Side-chain swaps in a nanobody against the toxin YoeB

YoeB is the ribonuclease toxin of a bacterial toxin–antitoxin pair. The site studied here combined a largely hydrophobic patch on its strands with surrounding loops rich in charged and polar residues.

Target sequence: MSSRLLSWTDEAWSDYLYWQNQDKKTLKRINKLINDTKRSPFEGIGKPEPLKENLSGFWSRRIDDTNRLVYAIEDSAIVIISCRYHY

Starting nanobody sequence: EVQLVESGGGLVKPGGSLRLSCAASGFTISSSLMAWFRQAPGKEREFVSAILLGRLTGYARSVKGRFTISRDNAKNSLYLQMNSLRAEDTAVYYCAAIRVRSLATPDPEFEYWGQGTLVTVSS

The predicted pose of the binder on its target:
């Protein structure tokens, strides 16, 4: 079966570029999480878990203590929704 | 100032239909996860439906197939079309939003809530 396409919201892409310019260690972590998500969308590194019932349909993997990789799995795509906390 | 204002609630007979609206101001709904919740008397607030990017939709099992969430980016408004209504759908319905940029946190919670609109399904 063909791999899912990797899709990005505008927000997620902006987050990714932020990490590329500010913290390449964090960027490398995100890359590992994305690759593992492509291989196994619901299991693997970063303690994948669905978001709370109220945000059902979205998944989270731990980047670090503060930041999460938030994504959704569609039949033909993985959608990266956000990967940096903005307070 | 961010505001969510629901409208369209009312009294309807079982089997009927109703369309709820939520007008948003102070932010753009296209960059948010938008949702409907409801709270029946004496019960905890429960999830009804959510939409992101106009295509990623979710529904509670009790409403799937009967309710349809949609949005109109030009009017900055969220809608809930409710068909085949039942007495157990009686509740105050709330519009809620969380910005996409706020989702990447350990325990994300909806940031903005409306005041609610009452839906009563009764003979």
């Amino acid at each position: 079966m063909s791999s899912r396409l990797l899709s990005w919201t505008d927000e997620a892409w902006s987050d990714y570029l932020y990490w590329q310019n500010q913290d390449k260690k964090t960027l490398k972590r995100i890359n590992k999480l994305i690759n593992d998500t492509k291989r196994s969308p619901f299991e693997g590194i970063g303690k994948p878990e669905p978001l709370k019932e109220n945000l059902s349909g979205f998944w989270s993997r731990r980047i670090d203590d503060t930041n999460r990789l938030v994504y959704a799995i569609e039949d033909s795509a993985i959608v990266i929704i956000s990967c940096r906390y903005h307070y | 100032e961010v505001q969510l204002v629901e409208s369209g609630g009312g009294l309807v007979k079982p089997g009927g239909s109703l369309r709820l609206s939520c007008a948003a101001s102070g932010f753009t709904i296209s960059s948010s996860l938008m949702a409907w919740f409801r709270q029946a008397p004496g019960k905890e607030r429960e999830f009804v439906s959510a939409i992101l990017l106009g295509r990623l939709t979710g529904y509670a099992r009790s409403v799937k197939g009967r309710f349809t969430i949609s949005r109109d980016n030009a009017k900055n408004s969220l809608y809930l079309q409710m068909n085949s209504l039942r007495a157990e759908d009686t509740a105050v319905y709330y519009c809620a939003a969380i910005r996409v940029r706020s989702l990447a946190t350990p325990d994300p919670e909806f940031e903005y809530w409306g005041q609610g609109t009452l839906v009563t399904v009764s003979s």

Residues were numbered sequentially along each chain, not by an antibody scheme. All structures and changes in binding were computed, not measured in the laboratory.

In the starting model, binder Leu33 of CDR1 and Leu52 and Leu56 of CDR2 gathered around target Phe58, while binder Arg55 formed a salt bridge with target Glu74. CDR3 reached target Glu11, Lys52, Arg68 and the stretch from Arg84 to His86. Each step applied one or more swaps to the best design so far, called the parent.

With Leu33Val + Leu56Arg + Pro106Asp, the binder was predicted to grip the target more loosely than the parent did. The two leucines had shared target Phe58, and the proline had rested against target Arg68. The variant could not be placed reliably. A charge at position 56 may have suited the hydrophobic patch poorly, but no swap could be blamed individually.

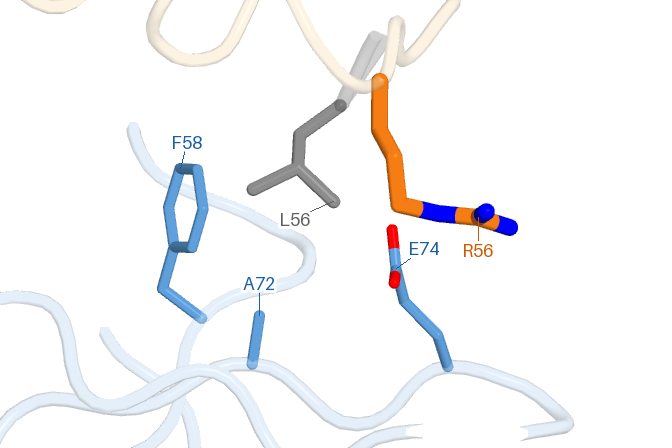
Leu56Arg laid onto the parent's pose, with the old side chain gray, the new one orange, and target Phe58, Ala72 and Glu74 blue. Throughout, dashed lines are the polar contacts of just the one model drawn; the text counts only contacts that most of the models share.

For Gly58Ser, predicted binding went up. The CDR2 glycine had made no lasting contact, whereas serine formed hydrogen bonds with target Ser56, including its backbone. A small hydroxyl group apparently reached polar partners that glycine had left unused. This variant became the parent.

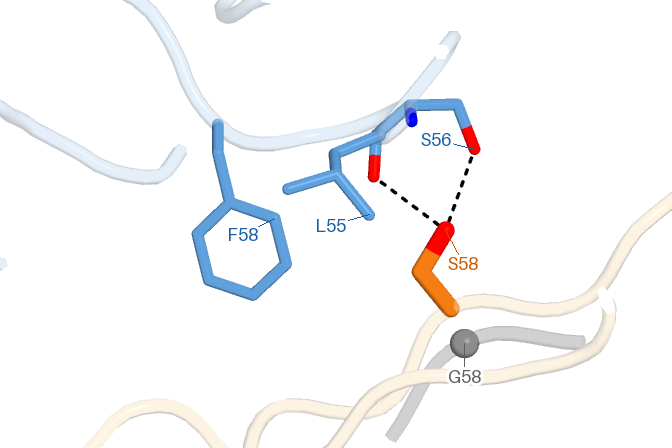
Gly58Ser beside target Leu55, Ser56 and Phe58.

Relative to that parent, Phe110Trp made the modelled interaction weaker. Either ring at this CDR3 position lay against target Leu55, which binder Pro108 now also touched. However, binder Ala104 lost its backbone hydrogen bond with target Arg68 and its packing against Arg68 and Ser82, suggesting that the larger ring had shifted the loop.

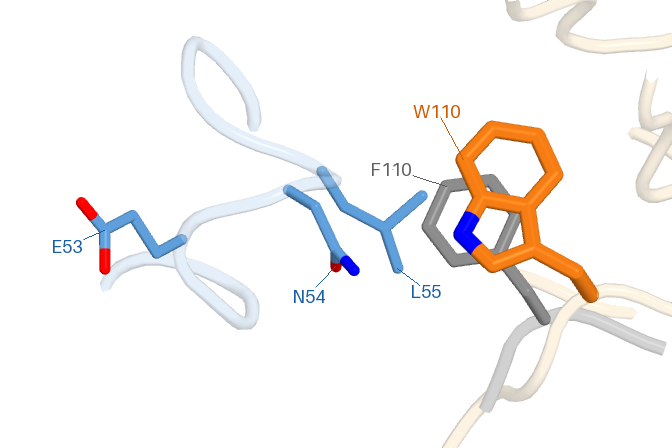
Phe110Trp near target Glu53, Asn54 and Leu55.

The Ala104Pro variant was predicted to bind far less strongly than the parent. The CDR3 alanine had fitted against target Arg68, Ser82, Cys83 and Arg84, bonding backbone to backbone with Arg68. No dependable pose emerged for the variant. Proline lacks an amide hydrogen and restricts the backbone, and either property could have spoiled that fit.

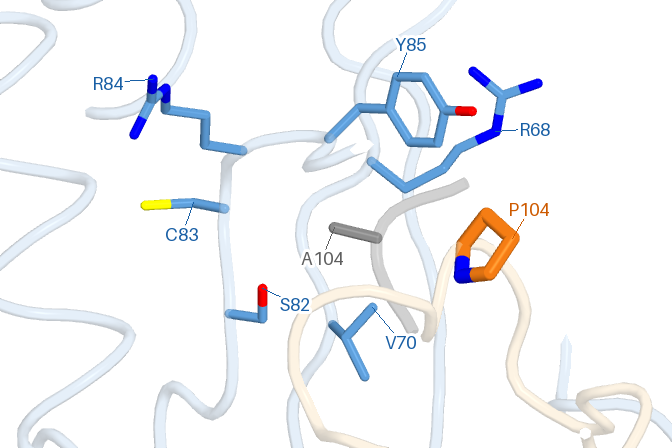
Ala104Pro laid onto the parent's pose, near target Arg68, Ser82 and Arg84.

Once Leu52Lys was made, the expected grip was far looser than the parent's. Leucine had bridged target Phe58 and Ile81, and with lysine the binder's placement became uncertain. Burying a charge between those hydrophobic side chains was probably costly.

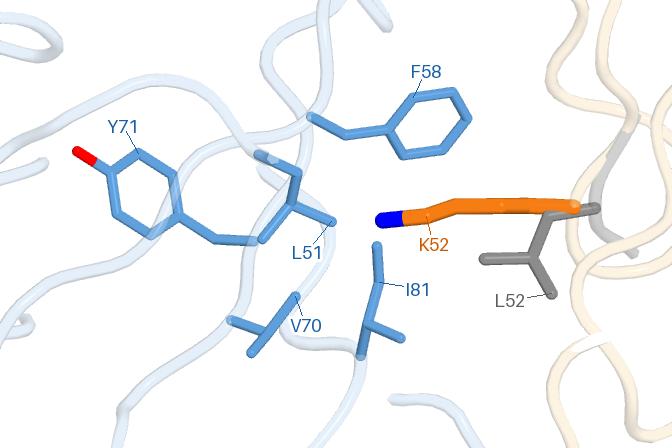
Leu52Lys laid onto the parent's pose, near target Phe58, Val70 and Ile81.

With Leu52Pro, computed binding fell steeply, again without a reliable pose. Proline is uncharged, so avoiding charge was not enough here. The contact with target Phe58 and Ile81 seemed also to need leucine's reach or backbone geometry.

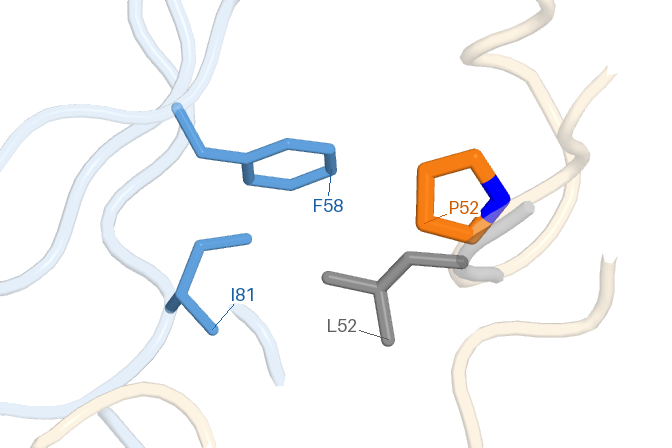
Leu52Pro beside target Phe58 and Ile81.

Compared with the parent, Val100Thr left the predicted interaction about unchanged. Valine in CDR3 had touched target Glu11 and Ile81, and the similarly shaped but more polar threonine kept only Glu11. The lost contact appeared to matter little, and the parent was retained.

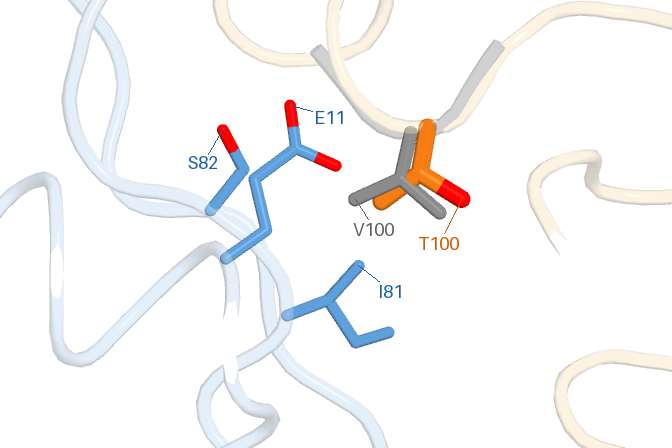
Val100Thr near target Glu11, Ile81 and Ser82.

The Leu52Ile + Thr105Asp + Asp107Ser variant was modelled as binding far less strongly than the parent, and its position was unresolved. The original residues had supplied, respectively, packing against target Phe58 and Ile81, packing against Tyr85, and a salt bridge with Lys52. Altered branching in CDR2 or the relocated negative charge in CDR3 could have been responsible.

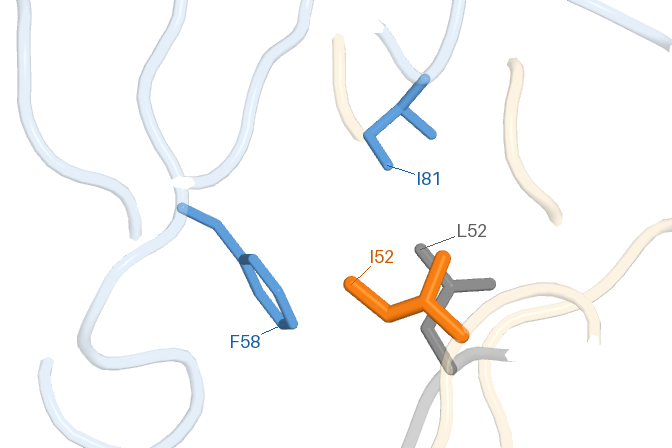
Leu52Ile beside target Phe58 and Ile81.

After Thr105Asn, the binder was expected to grip about as tightly as the parent. Asparagine kept the contact with target Tyr85 and added a hydrogen bond to the backbone of His86. Meanwhile, binder Pro106 traded target Arg68 for Tyr85, and binder Ala104 lost target Cys83. Gains and losses may have cancelled, and the swap was not kept.

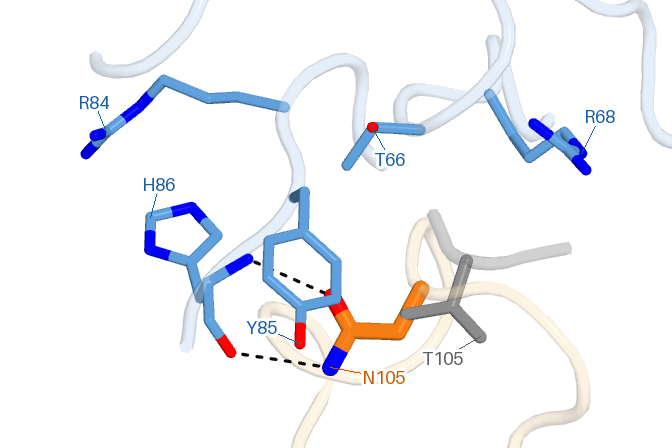
Thr105Asn near target Arg68, Tyr85 and His86.

For Ser102Asn + Pro108Trp + Phe110Trp, predicted binding rose sharply. Proline had only grazed target Leu51 and Lys52, whereas Trp108 packed against both and bonded to Lys52 through its own backbone. Binder Glu109 gained a salt bridge with the same lysine. Asn102 brushed target His86, where serine had made no stable contact, and Trp110 left target Leu55 to skim Glu53. The contacts pointed toward position 108, although this step did not isolate it. All three swaps passed into the new parent.

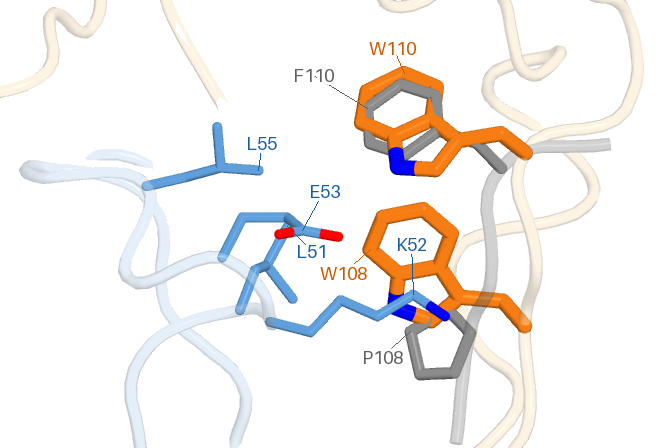
Pro108Trp and Phe110Trp with target Leu51, Lys52, Glu53 and Leu55.

Relative to this parent, Leu53Ile + Leu56Pro + Ser58Thr made the computed interaction far weaker. The binder sat differently, with its residue 53 touching target Val79 instead of Thr9. Pro56 lost the leucine's hold on target Phe58, Ala72, Glu74 and Val79, and Thr58 kept none of the serine's hydrogen bonds. Together, the swaps seemed to have unseated CDR2.

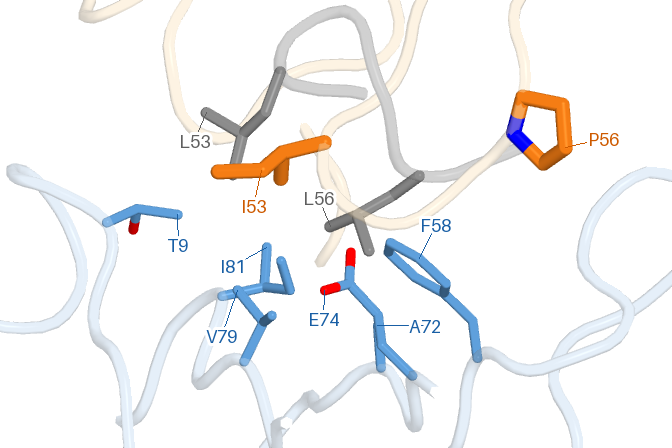
Leu53Ile and Leu56Pro with target Thr9, Phe58, Glu74 and Val79.

The Leu56Phe + Thr105Ser + Trp110Phe variant was predicted to bind less strongly than the parent. Phe56 kept the leucine's partners, Ser105 stayed against target Tyr85, and Phe110 lost a marginal touch on target Glu53. Binder framework residues Phe37 and Phe47 also left Glu53, while packing was gained elsewhere. These mixed changes did not clearly explain the decline.

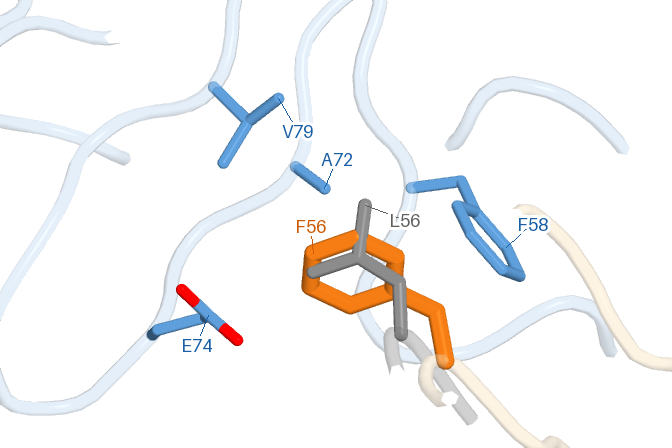
Leu56Phe beside target Phe58, Ala72, Glu74 and Val79.

Once Leu33Lys was introduced, the modelled grip was far looser than the parent's, and no trustworthy pose remained. The CDR1 leucine had lain against target Phe58. As at binder position 52, a charged group probably made a poor neighbour for that ring.

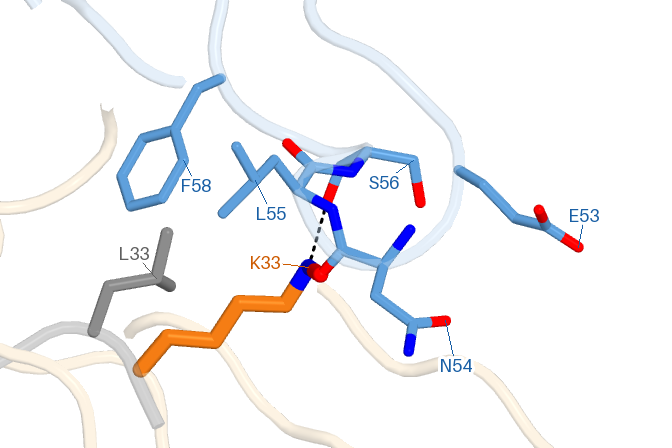
Leu33Lys near target Leu55, Ser56 and Phe58.

With Arg55Asn, predicted binding stayed roughly level. The salt bridge with target Glu74 dwindled to a glancing contact, and several packing contacts were exchanged elsewhere. The ion pair appeared dispensable, perhaps because water competed for both charges. The parent kept its arginine.

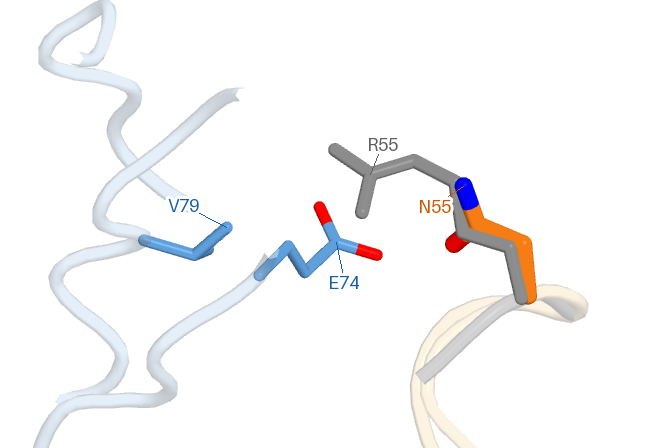
Arg55Asn near target Glu74 and Val79.

Against the parent, Arg55Pro + Arg101Ser + Ala104Val made the expected interaction far weaker. Pro55 gave up the salt bridge with target Glu74, and Ser101 lost the arginine's contact with target Glu11 and hydrogen bond to His86. Val104 touched more of the target than alanine had, but lacked the backbone bond with Arg68. Broader packing apparently did not offset the combined losses.

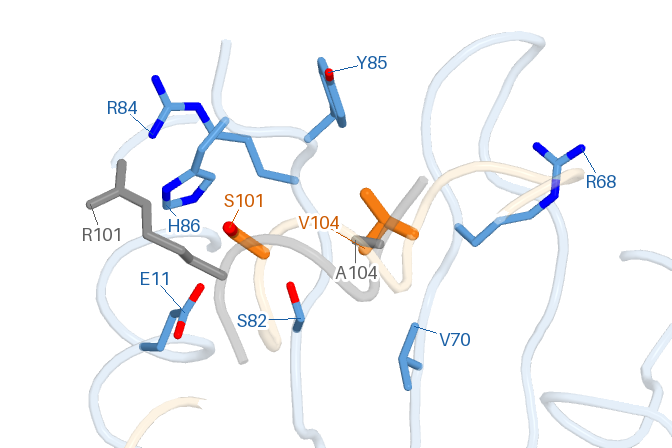
Ala104Val and Arg101Ser with target Glu11, Arg68, Tyr85 and His86.

The Leu56Gln variant was computed to bind less strongly than the parent. Glutamine still touched target Phe58 and Glu74, and added a hydrogen bond to the latter, but lost Ala72 and Val79. Hydrophobic fit here seemed worth more than the new polar bond.

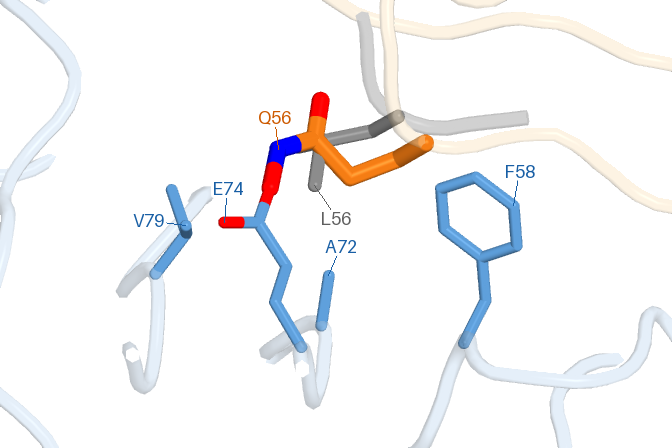
Leu56Gln beside target Phe58, Ala72, Glu74 and Val79.

After Leu56Ile + Arg101Lys + Trp108Tyr, the predicted grip was looser than the parent's. Ile56 no longer reached target Ala72 or Glu74, and Lys101 held target His86 but lost Glu11. Tyr108 preserved the tryptophan's contacts and added a hydrogen bond to the backbone of target Lys52, although binder Glu109 lost its salt bridge there. The cost could not be assigned to one swap.

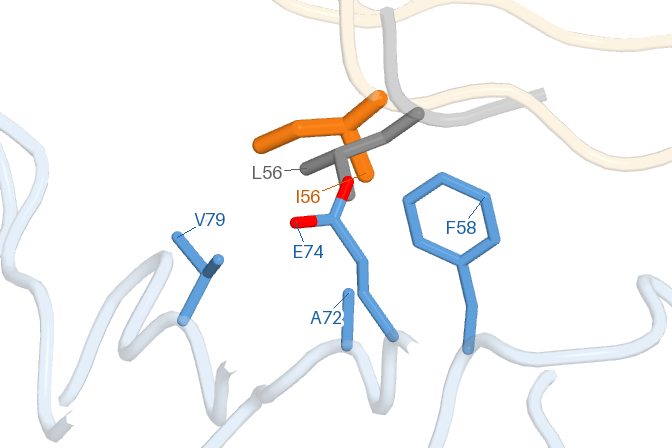
Leu56Ile beside target Phe58, Ala72, Glu74 and Val79.

For Arg55Lys + Leu56Arg + Ala104Ile, modelled binding dropped steeply, and the binder could not be placed with confidence. Lysine conserved the charge that had paired with target Glu74. The likelier difficulties were arginine on the hydrophobic patch and isoleucine in the alanine's space beside target Ser82 and Arg84, though neither was tested alone.

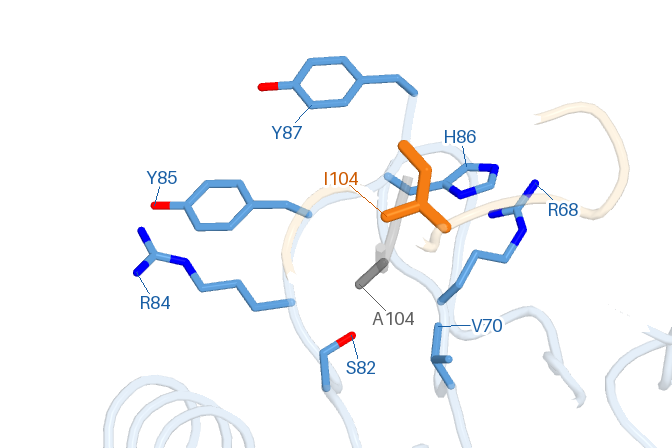
Ala104Ile laid onto the parent's pose, near target Arg68, Ser82, Arg84 and Tyr85.

Relative to the parent, Trp108Phe made the predicted interaction stronger. Phenylalanine kept the packing against target Leu51 and Lys52 and the backbone bond to Lys52. Nearby, binder Leu103 left target Val70 and gained a backbone hydrogen bond to Ser82, while binder Pro106 reached target Glu49. Binder Ala104 exchanged target Ser82 for Tyr85 and lost its bond with Arg68, which thus appeared not to be essential. The smaller ring may have let CDR3 settle more favorably, and the swap was kept.

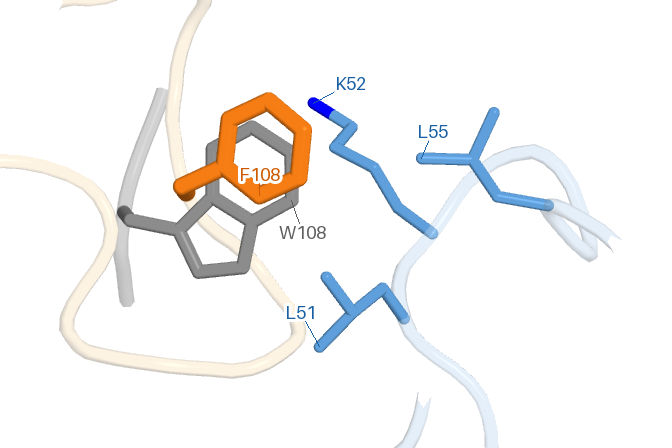
Trp108Phe beside target Leu51, Lys52 and Leu55.

The best design of the series therefore carried Gly58Ser + Ser102Asn + Pro108Phe + Phe110Trp. It was predicted to bind far better than the starting nanobody, with a confidently modelled interface.

Final sequence: EVQLVESGGGLVKPGGSLRLSCAASGFTISSSLMAWFRQAPGKEREFVSAILLGRLTSYARSVKGRFTISRDNAKNSLYLQMNSLRAEDTAVYYCAAIRVRNLATPDFEWEYWGQGTLVTVSS

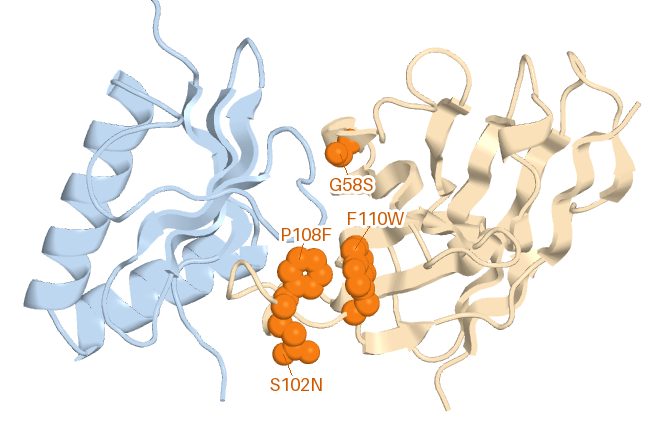
The final complex, with the target pale blue, the binder pale orange, and side chains that differ from the start as orange spheres.

Overall, the predictions favored leucines at binder positions 33, 52 and 56 around target Phe58, and a serine at binder position 58 to bond with target Ser56. In CDR3 they favored an aromatic ring at 108 against target Leu51 and Lys52, with phenylalanine preferred to tryptophan and binder Glu109 paired with the lysine. They also favored keeping a small alanine at 104, although only proline was tried there alone. Binder Phe37 and Phe47 covered target Glu53 but were never varied.

Binder positions 55, 100 and 105 each tolerated a neutral polar replacement. Asn102 and Trp110 had no demonstrated benefit of their own, and Trp110 alone had lowered predicted binding. The predictions weighed most clearly against lysine at 33 or 52, proline at 52 or 104, and trading hydrophobic packing at 56 for a hydrogen bond.